# Designing a minibinder for a Streptomyces acyltransferase domain-containing protein

The target is an acyltransferase domain-containing protein from Streptomyces.

Target sequence: MAVKLLDDNGPFAQRLQECRQALQPFVDWDLFAVLRGEPGQPDFNRVDVVQPTLWAVMVSLAAQWHAAGIHPAAVIGHSQGEIAAATVSGALTLSDGARVVALRSQLIAHIAGNGGMTSVALPRHQAETIATDLGLDIAAVNSPASTVLSGPAHALDQLATWCEEHQTRFRRVPVDYASHSSHVET

Starting minibinder: GMSLFEKLQQILKALFKFIRENAPSIDDEELYSKAYELFKEEAKKNGLTFDNDEPIKTLVSFVMALAR

Predicted complex (target, then binder):
Amino acid sequence: MAVKLLDDNGPFAQRLQECRQALQPFVDWDLFAVLRGEPGQPDFNRVDVVQPTLWAVMVSLAAQWHAAGIHPAAVIGHSQGEIAAATVSGALTLSDGARVVALRSQLIAHIAGNGGMTSVALPRHQAETIATDLGLDIAAVNSPASTVLSGPAHALDQLATWCEEHQTRFRRVPVDYASHSSHVET
Amino acid sequence: GMSLFEKLQQILKALFKFIRENAPSIDDEELYSKAYELFKEEAKKNGLTFDNDEPIKTLVSFVMALAR
């Protein structure tokens, strides 16, 4: 990276400012304050800070390369990389990309604070029935035979017991791993 | 100390240079693996820590897509 990123008006800096503005309605922290390490900002490693921050950096890197005549091939991103790839490709507007990354990361942080997520080897229909019975929600559909449920720890413990009794494969998953496996929807 | 942004600049600069220099001569799987390890080395060197590997995997994959 040969560009002086925050201290000029190049394509990176301009797009980063646009990302900051686009994030503003959805976050209670400031992108530039986080990047500068200003006091009073949330921990960068909080999922609802790190994901939008890296989204903004990636979208701005792409703008820098686009201005240089370099266009990425199709990019299938990992978790927040998917949203950045969709924003870069134009599948999401900048405003919609900011909304998705901010709100999705905030949901992930909320769910992680209340319990977690479990991946089960069940199609959506069967997972919905069990989720309703146990007070869980569908968080993602990984494949036709794999669904992620989310909710409080006691309900996920009940789900684990049910899966063991019915010989159904399951795994407690990190919140960011489940986000990687999800399809992005606006 | 260095700001978060300065740390990211150093890491991404090193990652981009490595990928540009090595992409013609090694396949994508090997390039990713080496770039991932380089990212981890540079992050440690610059005092940037992550709670898990997902941000690292995301950044490395994305920079590979841009830099190739």
């Amino acid at each position: 990276m040969a560009v002086k990123l925050l201290d000029d008006n190049g394509p990176f800096a301009q797009r980063l400012q646009e990302c900051r503005q686009a994030l503003q309605p959805f976050v209670d922290w400031d992108l530039f304050a986080v990047l500068r390490g200003e006091p009073g900002q949330p921990d960068f490693n909080r999922v609802d800070v790190v994901q939008p921050t890296l989204w903004a950096v990636m979208v701005s890197l792409a703008a820098q390369w686009h201005a240089a005549g370099i266009h990425p091939a199709a990019v299938i991103g990992h978790s927040q990389g998917e949203i950045a790839a969709a924003t870069v490709s134009g599948a999401l507007t900048l405003s919609d990309g900011a909304r998705v990354v901010a709100l999705r990361s905030q949901l992930i942080a909320h769910i992680a604070g209340n319990g977690g997520m479990t991946s089960v080897a069940l199609p959506r229909h069967q997972a919905e029935t069990i989720a309703t019975d146990l007070g869980l929600d569908i968080a993602a559909v990984n494949s036709p035979a794999s669904t992620v449920l989310s909710g409080p720890a006691h309900a996920l413990d009940q789900l684990a017991t049910w899966c063991e009794e019915h010989q159904t494969r399951f795994r407690r998953v990190p919140v960011d791993y489940a986000s990687h496996s999800s399809h992005v929807e606006t | 100390g260095m700001s978060l942004f300065e740390k990211l600049q150093q890491i991404l600069k090193a990652l981009f240079k490595f990928i540009r220099e090595n992409a013609p001569s090694i396949d994508d799987e090997e390039l990713y693996s080496k770039a991932y390890e380089l990212f981890k080395e540079e992050a440690k060197k610059n005092g940037l820590t992550f709670d898990n590997d997902e941000p690292i995997k995301t950044l490395v994959s994305f920079v590979m897509a841009l830099a190739r």

All structures and binding outcomes here are computed predictions, and none has been tested in the lab.

## The binder's first helix and other contact points

Binder Phe16, in the first helix, rests against target Trp65. Is Phe16Trp an upgrade?

Result: No, a predicted downgrade. The tryptophan keeps target Trp65 and reaches Ile70, but binder Phe62 loses target Ala84. The larger ring may disturb packing nearby.

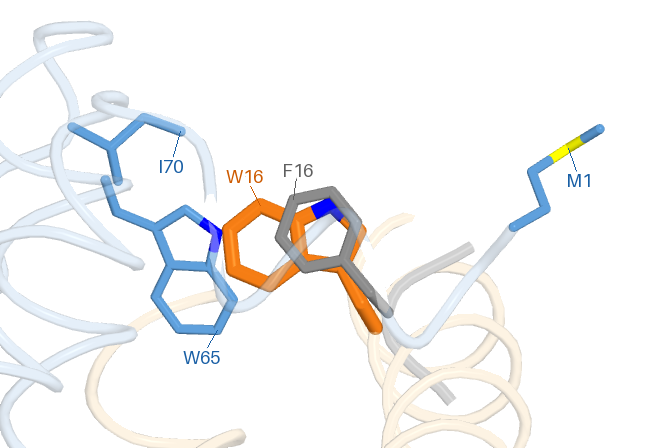
Phe16Trp near target Trp65 and Ile70, with the old side chain gray, the new one orange and target residues blue. These views use one predicted model apiece and draw its polar contacts as dashes; the text follows the consensus of the predictions, so the two can differ.

Binder Ser3, in the opening loop, touches target Arg36. In the third helix, Pro55 grazes target Val50 and Leu54, while Phe62 sits against target Met58, Val75, Ala84 and Val88. True or false: combining Ser3Gln, Pro55Trp and Phe62Ile weakens binding.

Result: True, predicted binding becomes far weaker. The variant cannot be placed reliably on the target. Losing the aromatic ring or crowding position 55 could be responsible, but the effects cannot be separated.

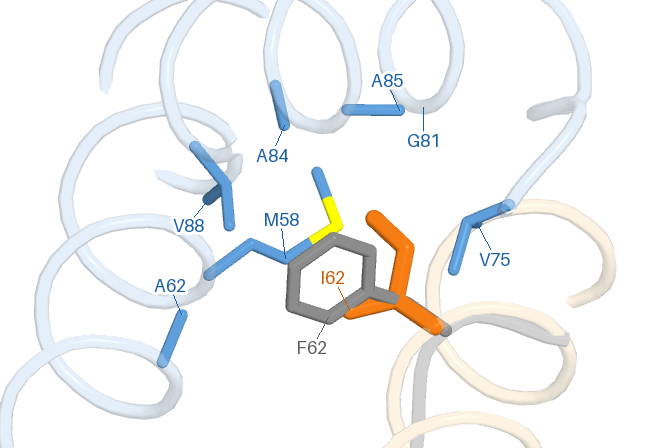
Phe62Ile, overlaid on the earlier design's pose, near target Met58, Val75, Ala84 and Val88.

Binder Gln9, in the first helix, skims target Val3, Lys4 and Leu5. Loop residue Leu48 touches target Phe44, and third-helix Glu54 hydrogen-bonds to target His78. Do Gln9Trp, Leu48Val and Glu54Met make this a weaker binder?

Result: Yes, it is predicted to be weaker. Trp9 reaches target Ala2, Leu5, Phe12 and Leu61, and Met54 meets target Gln80. However, Val48 has no steady partner, and binder positions 54 and 57 both lose target His78. Those losses may outweigh the added packing.

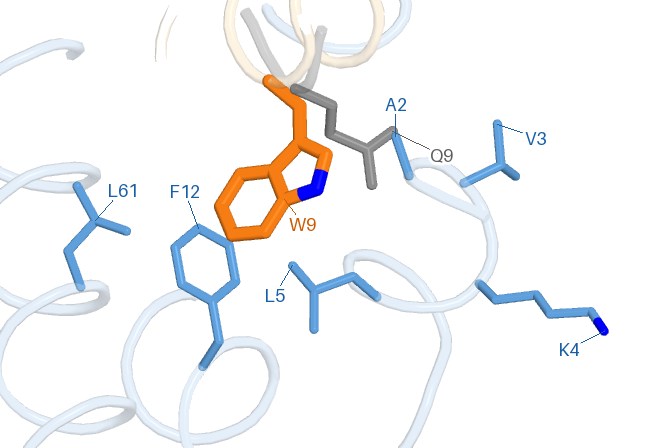
Gln9Trp beside target Ala2, Leu5, Phe12 and Leu61.

Binder Leu4 begins the first helix, nestling against target Val34, Leu35 and Phe44 and sharing a backbone hydrogen bond with that Leu35. Is Leu4Phe an upgrade?

Result: No, a large predicted downgrade. No dependable bound arrangement emerges. Both side chains are hydrophobic, so the likely problem is fitting a broad, rigid ring into this spot.

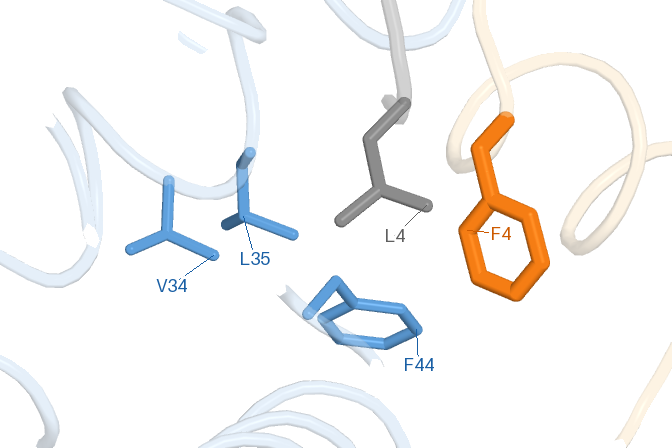
Leu4Phe beside target Val34, Leu35 and Phe44.

Next door, binder Phe5 contacts target Leu5, Leu6, Phe12 and Leu35, with its own backbone hydrogen bond to that Leu35. True or false: Phe5Leu weakens binding.

Result: False, predicted binding strengthens, and this becomes the best design so far. The leucine gives up target Leu5 but keeps the rest. Binder Leu12 gains target Leu61 and binder Phe16 gains target Ile70, although binder Asp51 nears the similarly charged target Asp43. A smaller side chain may let the whole helix settle more snugly.

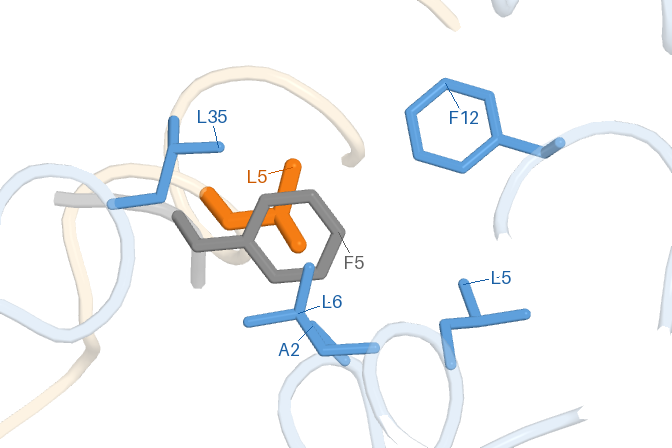
Phe5Leu among target Leu5, Leu6, Phe12 and Leu35.

## The third helix and its neighbors

Binder Leu48 now only brushes target Phe44. Phe62 lies against target Met58, Val75, Ala84 and Val88, and Leu66, late in the third helix, meets target Ala62, Trp65, Pro72 and Val75. Do Leu48Arg, Phe62Leu and Leu66Ile make this a weaker binder?

Result: Yes, far weaker in the prediction. The binder's placement is too uncertain to read contacts from. Reshaping the helix's hydrophobic face may spoil its fit, though the new charge could also contribute.

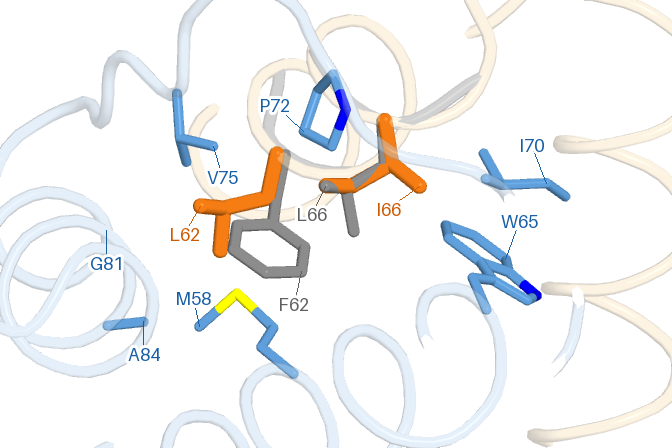
Phe62Leu and Leu66Ile, overlaid on the earlier design's pose, near target Met58, Trp65, Pro72 and Val75.

Binder Gln9 lightly touches target Leu5 and Phe12, loop residue Phe50 rests on target Phe44 and Val50, and third-helix Ala65 meets target Val75. Is the combination of Gln9Leu, Phe50Met and Ala65Leu an upgrade?

Result: No, a computed downgrade. Leu9 settles on target Phe12, but Met50 and Leu65 make only glancing contacts. Binder Phe16, Leu59 and Phe62 lose target Ile70, Met58 and Val75, respectively. Extra bulk at position 65 might push the helix outward.

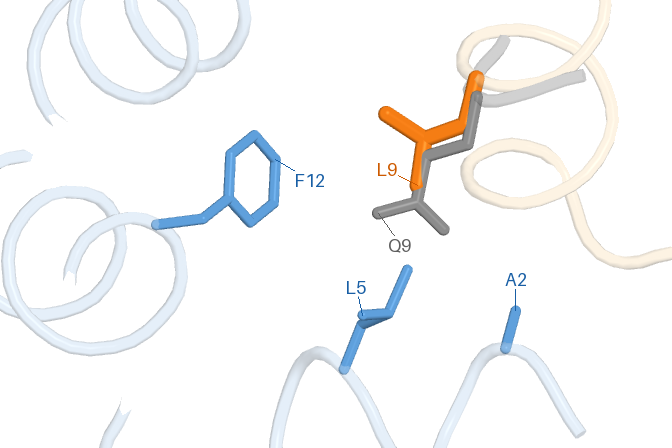
Gln9Leu beside target Ala2, Leu5 and Phe12.

## Around target Leu35 and Gln51

Binder Leu4 still lies against target Val34, Leu35 and Phe44, while Pro55 touches target Val50. True or false: Leu4Ile with Pro55Glu weakens binding.

Result: False, the variant is predicted to bind more strongly, and both edits carry forward. Ile4 lets go of target Val34 but retains its other contacts and backbone bond. Glu55 keeps target Val50 and hydrogen-bonds to target Gln51 and Gln80, and binder Thr58 also bonds to that Gln80. These polar links plausibly outweigh some packing lost elsewhere, though neither edit is tested alone.

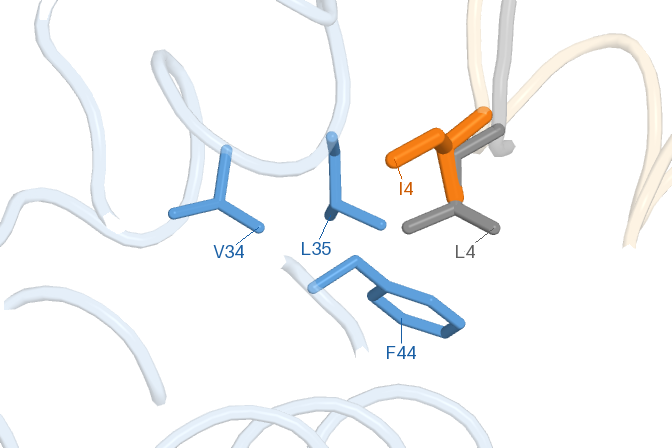
Leu4Ile beside target Val34, Leu35 and Phe44.

Binder Leu5 touches target Leu6, Phe12 and Leu35. Loop residue Asp51 bonds through its backbone to target Asn45, near target Asp43, and Glu55 bonds to target Gln51 and Gln80. Do Leu5Ile, Asp51Glu and Glu55Pro make this a weaker binder?

Result: Yes, modeled binding is weaker. Ile5 trades target Phe12 for target Leu5, while Glu51 behaves much like aspartate. Pro55 touches target Leu54 but cannot replace the glutamate's hydrogen bonds, and binder Thr58 loses its bond to target Gln80. The dismantled polar network is a likely cause.

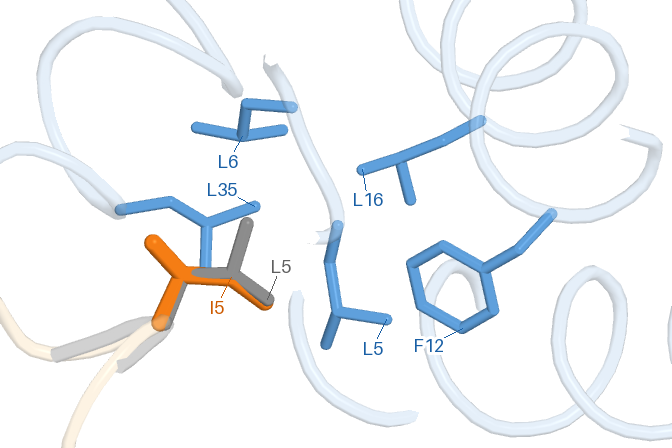
Binder Leu5Ile among target Leu5, Leu6, Phe12 and Leu35.

## The target helix from Leu54 to Trp65

Binder Leu8, in the first helix, grazes target Leu35, Leu54 and Val57. Leu59, in the third, presses against target Leu54 and Met58. Is Leu8His with Leu59Lys an upgrade?

Result: No, a steep predicted downgrade. The complex has no trustworthy arrangement. Both edits put polar groups against a hydrophobic surface, where they would probably shed water without finding replacement partners.

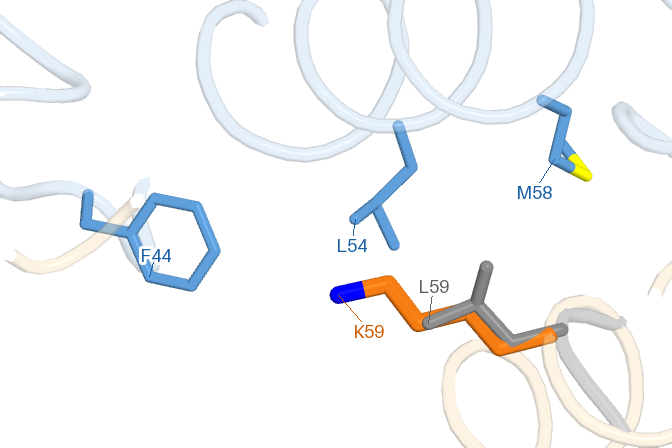
Leu59Lys, overlaid on the earlier design's pose, near target Phe44, Leu54 and Met58.

Binder Glu55 touches target Val50 and bonds to target Gln51 and Gln80, while Leu59 covers target Leu54 and Met58. True or false: Glu55Ala with Leu59Gln weakens binding.

Result: True, binding is expected to be far weaker. Ala55 merely skims target Leu54, and the hydrogen bonds to target Gln51 and Gln80 disappear. Gln59 keeps the leucine's neighbors, but its amide probably suits them poorly. Touching the same residues does not guarantee the same benefit.

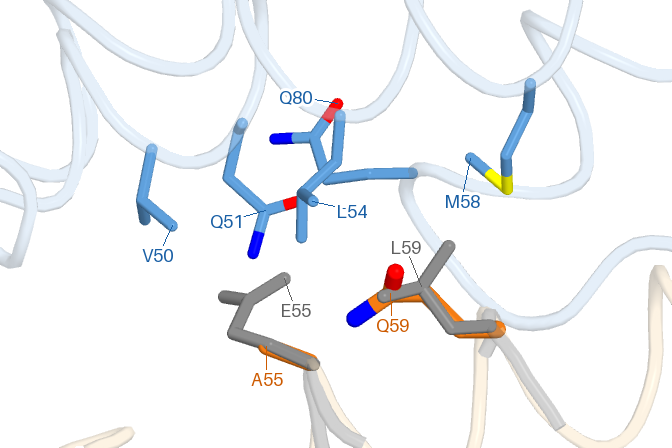
Glu55Ala and Leu59Gln near target Val50, Gln51, Leu54, Met58 and Gln80.

Binder Phe16 still leans on target Trp65. Does Phe16Leu make this a weaker binder?

Result: No, predicted binding is essentially unchanged, and the best design so far keeps Phe16. Leucine also reaches target Trp65, suggesting that a moderately sized hydrophobic side chain is enough here.

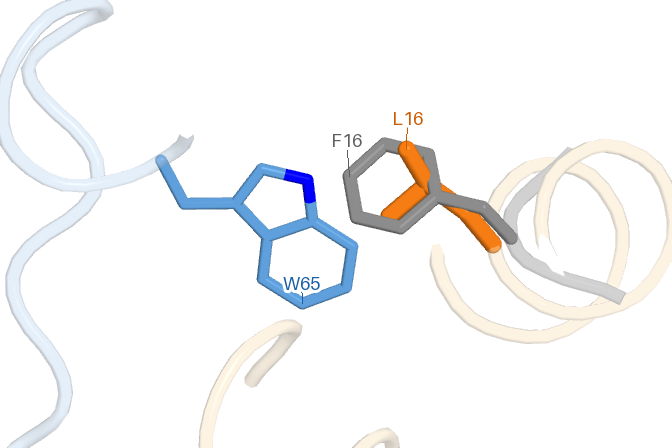
Phe16Leu beside target Trp65.

Binder Gln9 now touches target Leu5, Leu59 meets target Leu54 and Met58, and Phe62 spans target Met58, Ala84 and Val88. Is the combination of Gln9Leu, Leu59Phe and Phe62Val an upgrade?

Result: No, a large computed downgrade. Leu9 keeps target Leu5 and Phe59 adds target Val57. Val62 retains only target Met58, which binder Thr58 no longer touches. Adding bulk on one helical turn and removing it from the next may upset the fit.

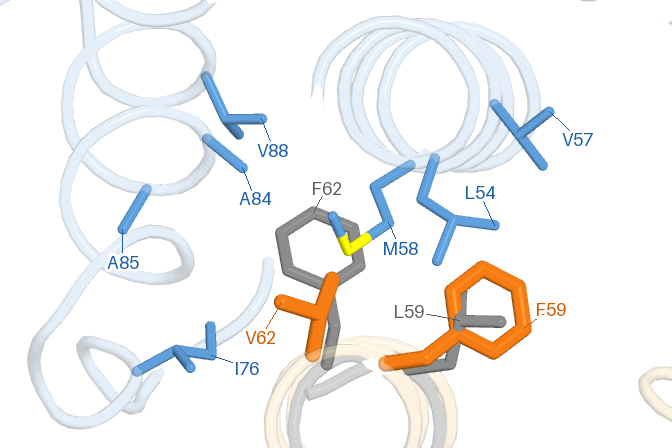
Phe62Val and Leu59Phe near target Leu54, Val57, Met58, Ala84 and Val88.

Binder Glu6, in the first helix, brushes target Lys4, and loop residue Asn52 has no steady target partner. Leu66 contacts target Leu61, Ala62, Trp65 and Pro72. True or false: combining Glu6Asp, Asn52Arg and Leu66Trp weakens binding.

Result: False, predicted binding strengthens, and all three edits join the best design so far. Trp66 spreads across target Ala62, Trp65, His66, Ile70, His71, Pro72 and Val88. Binder Ala65 gains a backbone hydrogen bond with target Ala73, and Phe62 trades target Ala84 and Val88 for Trp65. Arg52 reaches target Val47, while Asp6 makes no lasting contact. The broad tryptophan ring is the likeliest contributor, although its effect is not isolated.

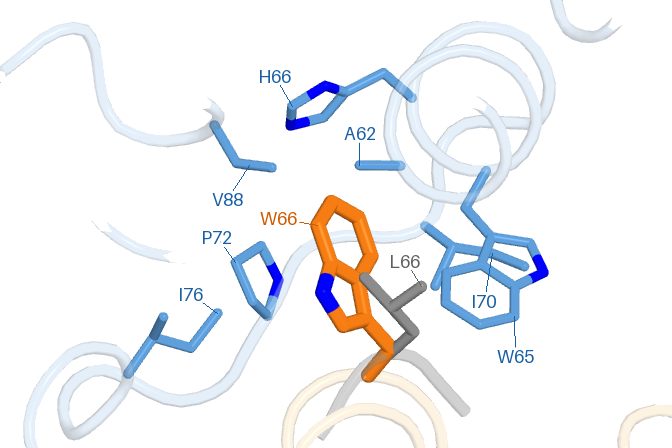
Leu66Trp among target Ala62, Trp65, His66, Ile70, Pro72 and Val88.

## Around the target loop at Phe44 and Asn45

Binder Leu12, in the first helix, skims target Val57 and Leu61. Phe50 rests on target Phe44 and Val50, and Glu55 touches target Val50 and Leu54 while bonding to Gln51. Do Leu12Ser, Phe50Tyr and Glu55Val make this a weaker binder?

Result: Yes, it is expected to be weaker. Ser12 meets target Leu61 and Tyr50 adds target Asn45, but Val55 keeps only target Leu54. Binder Thr49 and Asp51 also lose their backbone bonds to target Asn45. The missing hydrogen bonds may account for the decline.

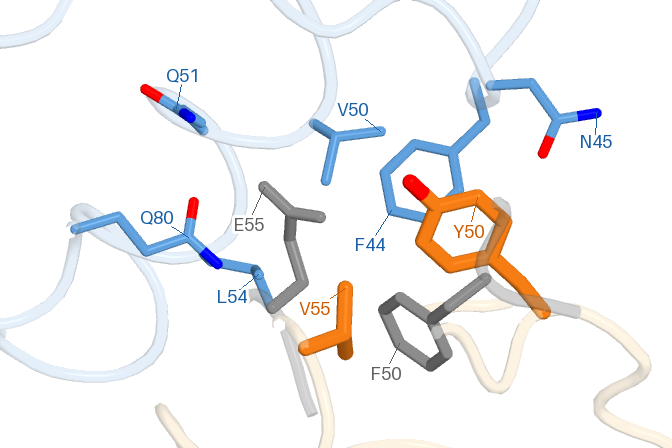
Phe50Tyr and Glu55Val near target Phe44, Asn45, Val50, Gln51 and Leu54.

Binder Asp51 bonds to target Asn45 close to the negatively charged target Asp43, and Arg52 touches target Val47. Is Asp51Glu with Arg52Tyr an upgrade?

Result: No, more of a predicted sidegrade, and neither edit is kept. Glu51 holds target Asn45 while escaping the nearby charge, and binder Glu54 and Thr58 bond to target His78. Tyr52 finds no steady partner, however, and binder Phe50 loses target Val50. The gains and losses may cancel.

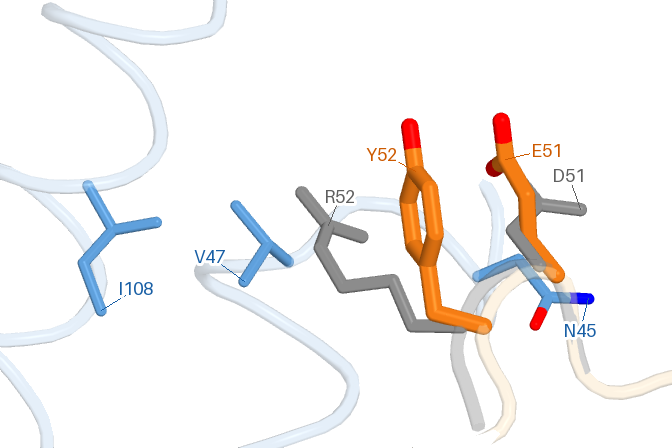
Asp51Glu and Arg52Tyr near target Asn45, Val47 and Ile108.

Binder Phe50 lays its ring against target Phe44 and Val50. True or false: Phe50Ser weakens binding.

Result: False; predicted binding barely shifts, and Phe50 stays. Ser50 hydrogen-bonds to target Asn45 as binder Asp51 lets go of it, and binder Arg52 gains target Asn45 and Val50. The loop seems able to compensate for the missing ring by rearranging its contacts.

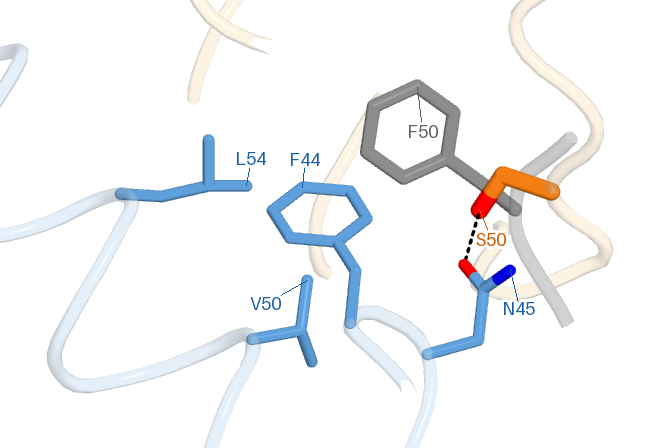
Phe50Ser beside target Phe44, Asn45, Val50 and Leu54.

## The interface as a whole

The best design overall carries Leu4Ile, Phe5Leu, Glu6Asp, Asn52Arg, Pro55Glu and Leu66Trp. It is predicted to bind far better than the starting design, and its interface is modeled with confidence.

Final sequence: GMSILDKLQQILKALFKFIRENAPSIDDEELYSKAYELFKEEAKKNGLTFDRDEEIKTLVSFVMAWAR

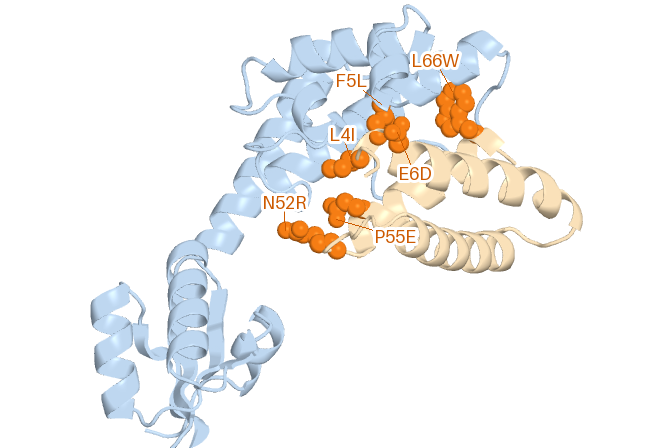
The final complex, with the target pale blue, the binder pale orange and side chains that differ from the start as orange spheres.

In the binder's first helix, the predictions favor aliphatic side chains, Ile4 and Leu5, with backbones bonded to target Leu35. Phenylalanine does worse than leucine at either position. Position 16, against target Trp65, accepts phenylalanine or leucine but fares worse with tryptophan.

In the third helix, they favor Glu55 bonding to target Gln51, Leu59 on target Leu54 and Met58, Phe62 against target Met58 and Trp65, and a broad Trp66 reaching the target loop around Pro72. Every variant that replaces Glu55, Leu59 or Phe62 loses ground, although the evidence for this helix all comes from combined edits.

The binder loop at positions 50 to 52 looks more forgiving when some hydrogen bonding to target Asn45 survives. Elsewhere, the predictions argue against aromatic bulk at the start of the first helix, polar groups at position 59 and smaller side chains at position 62.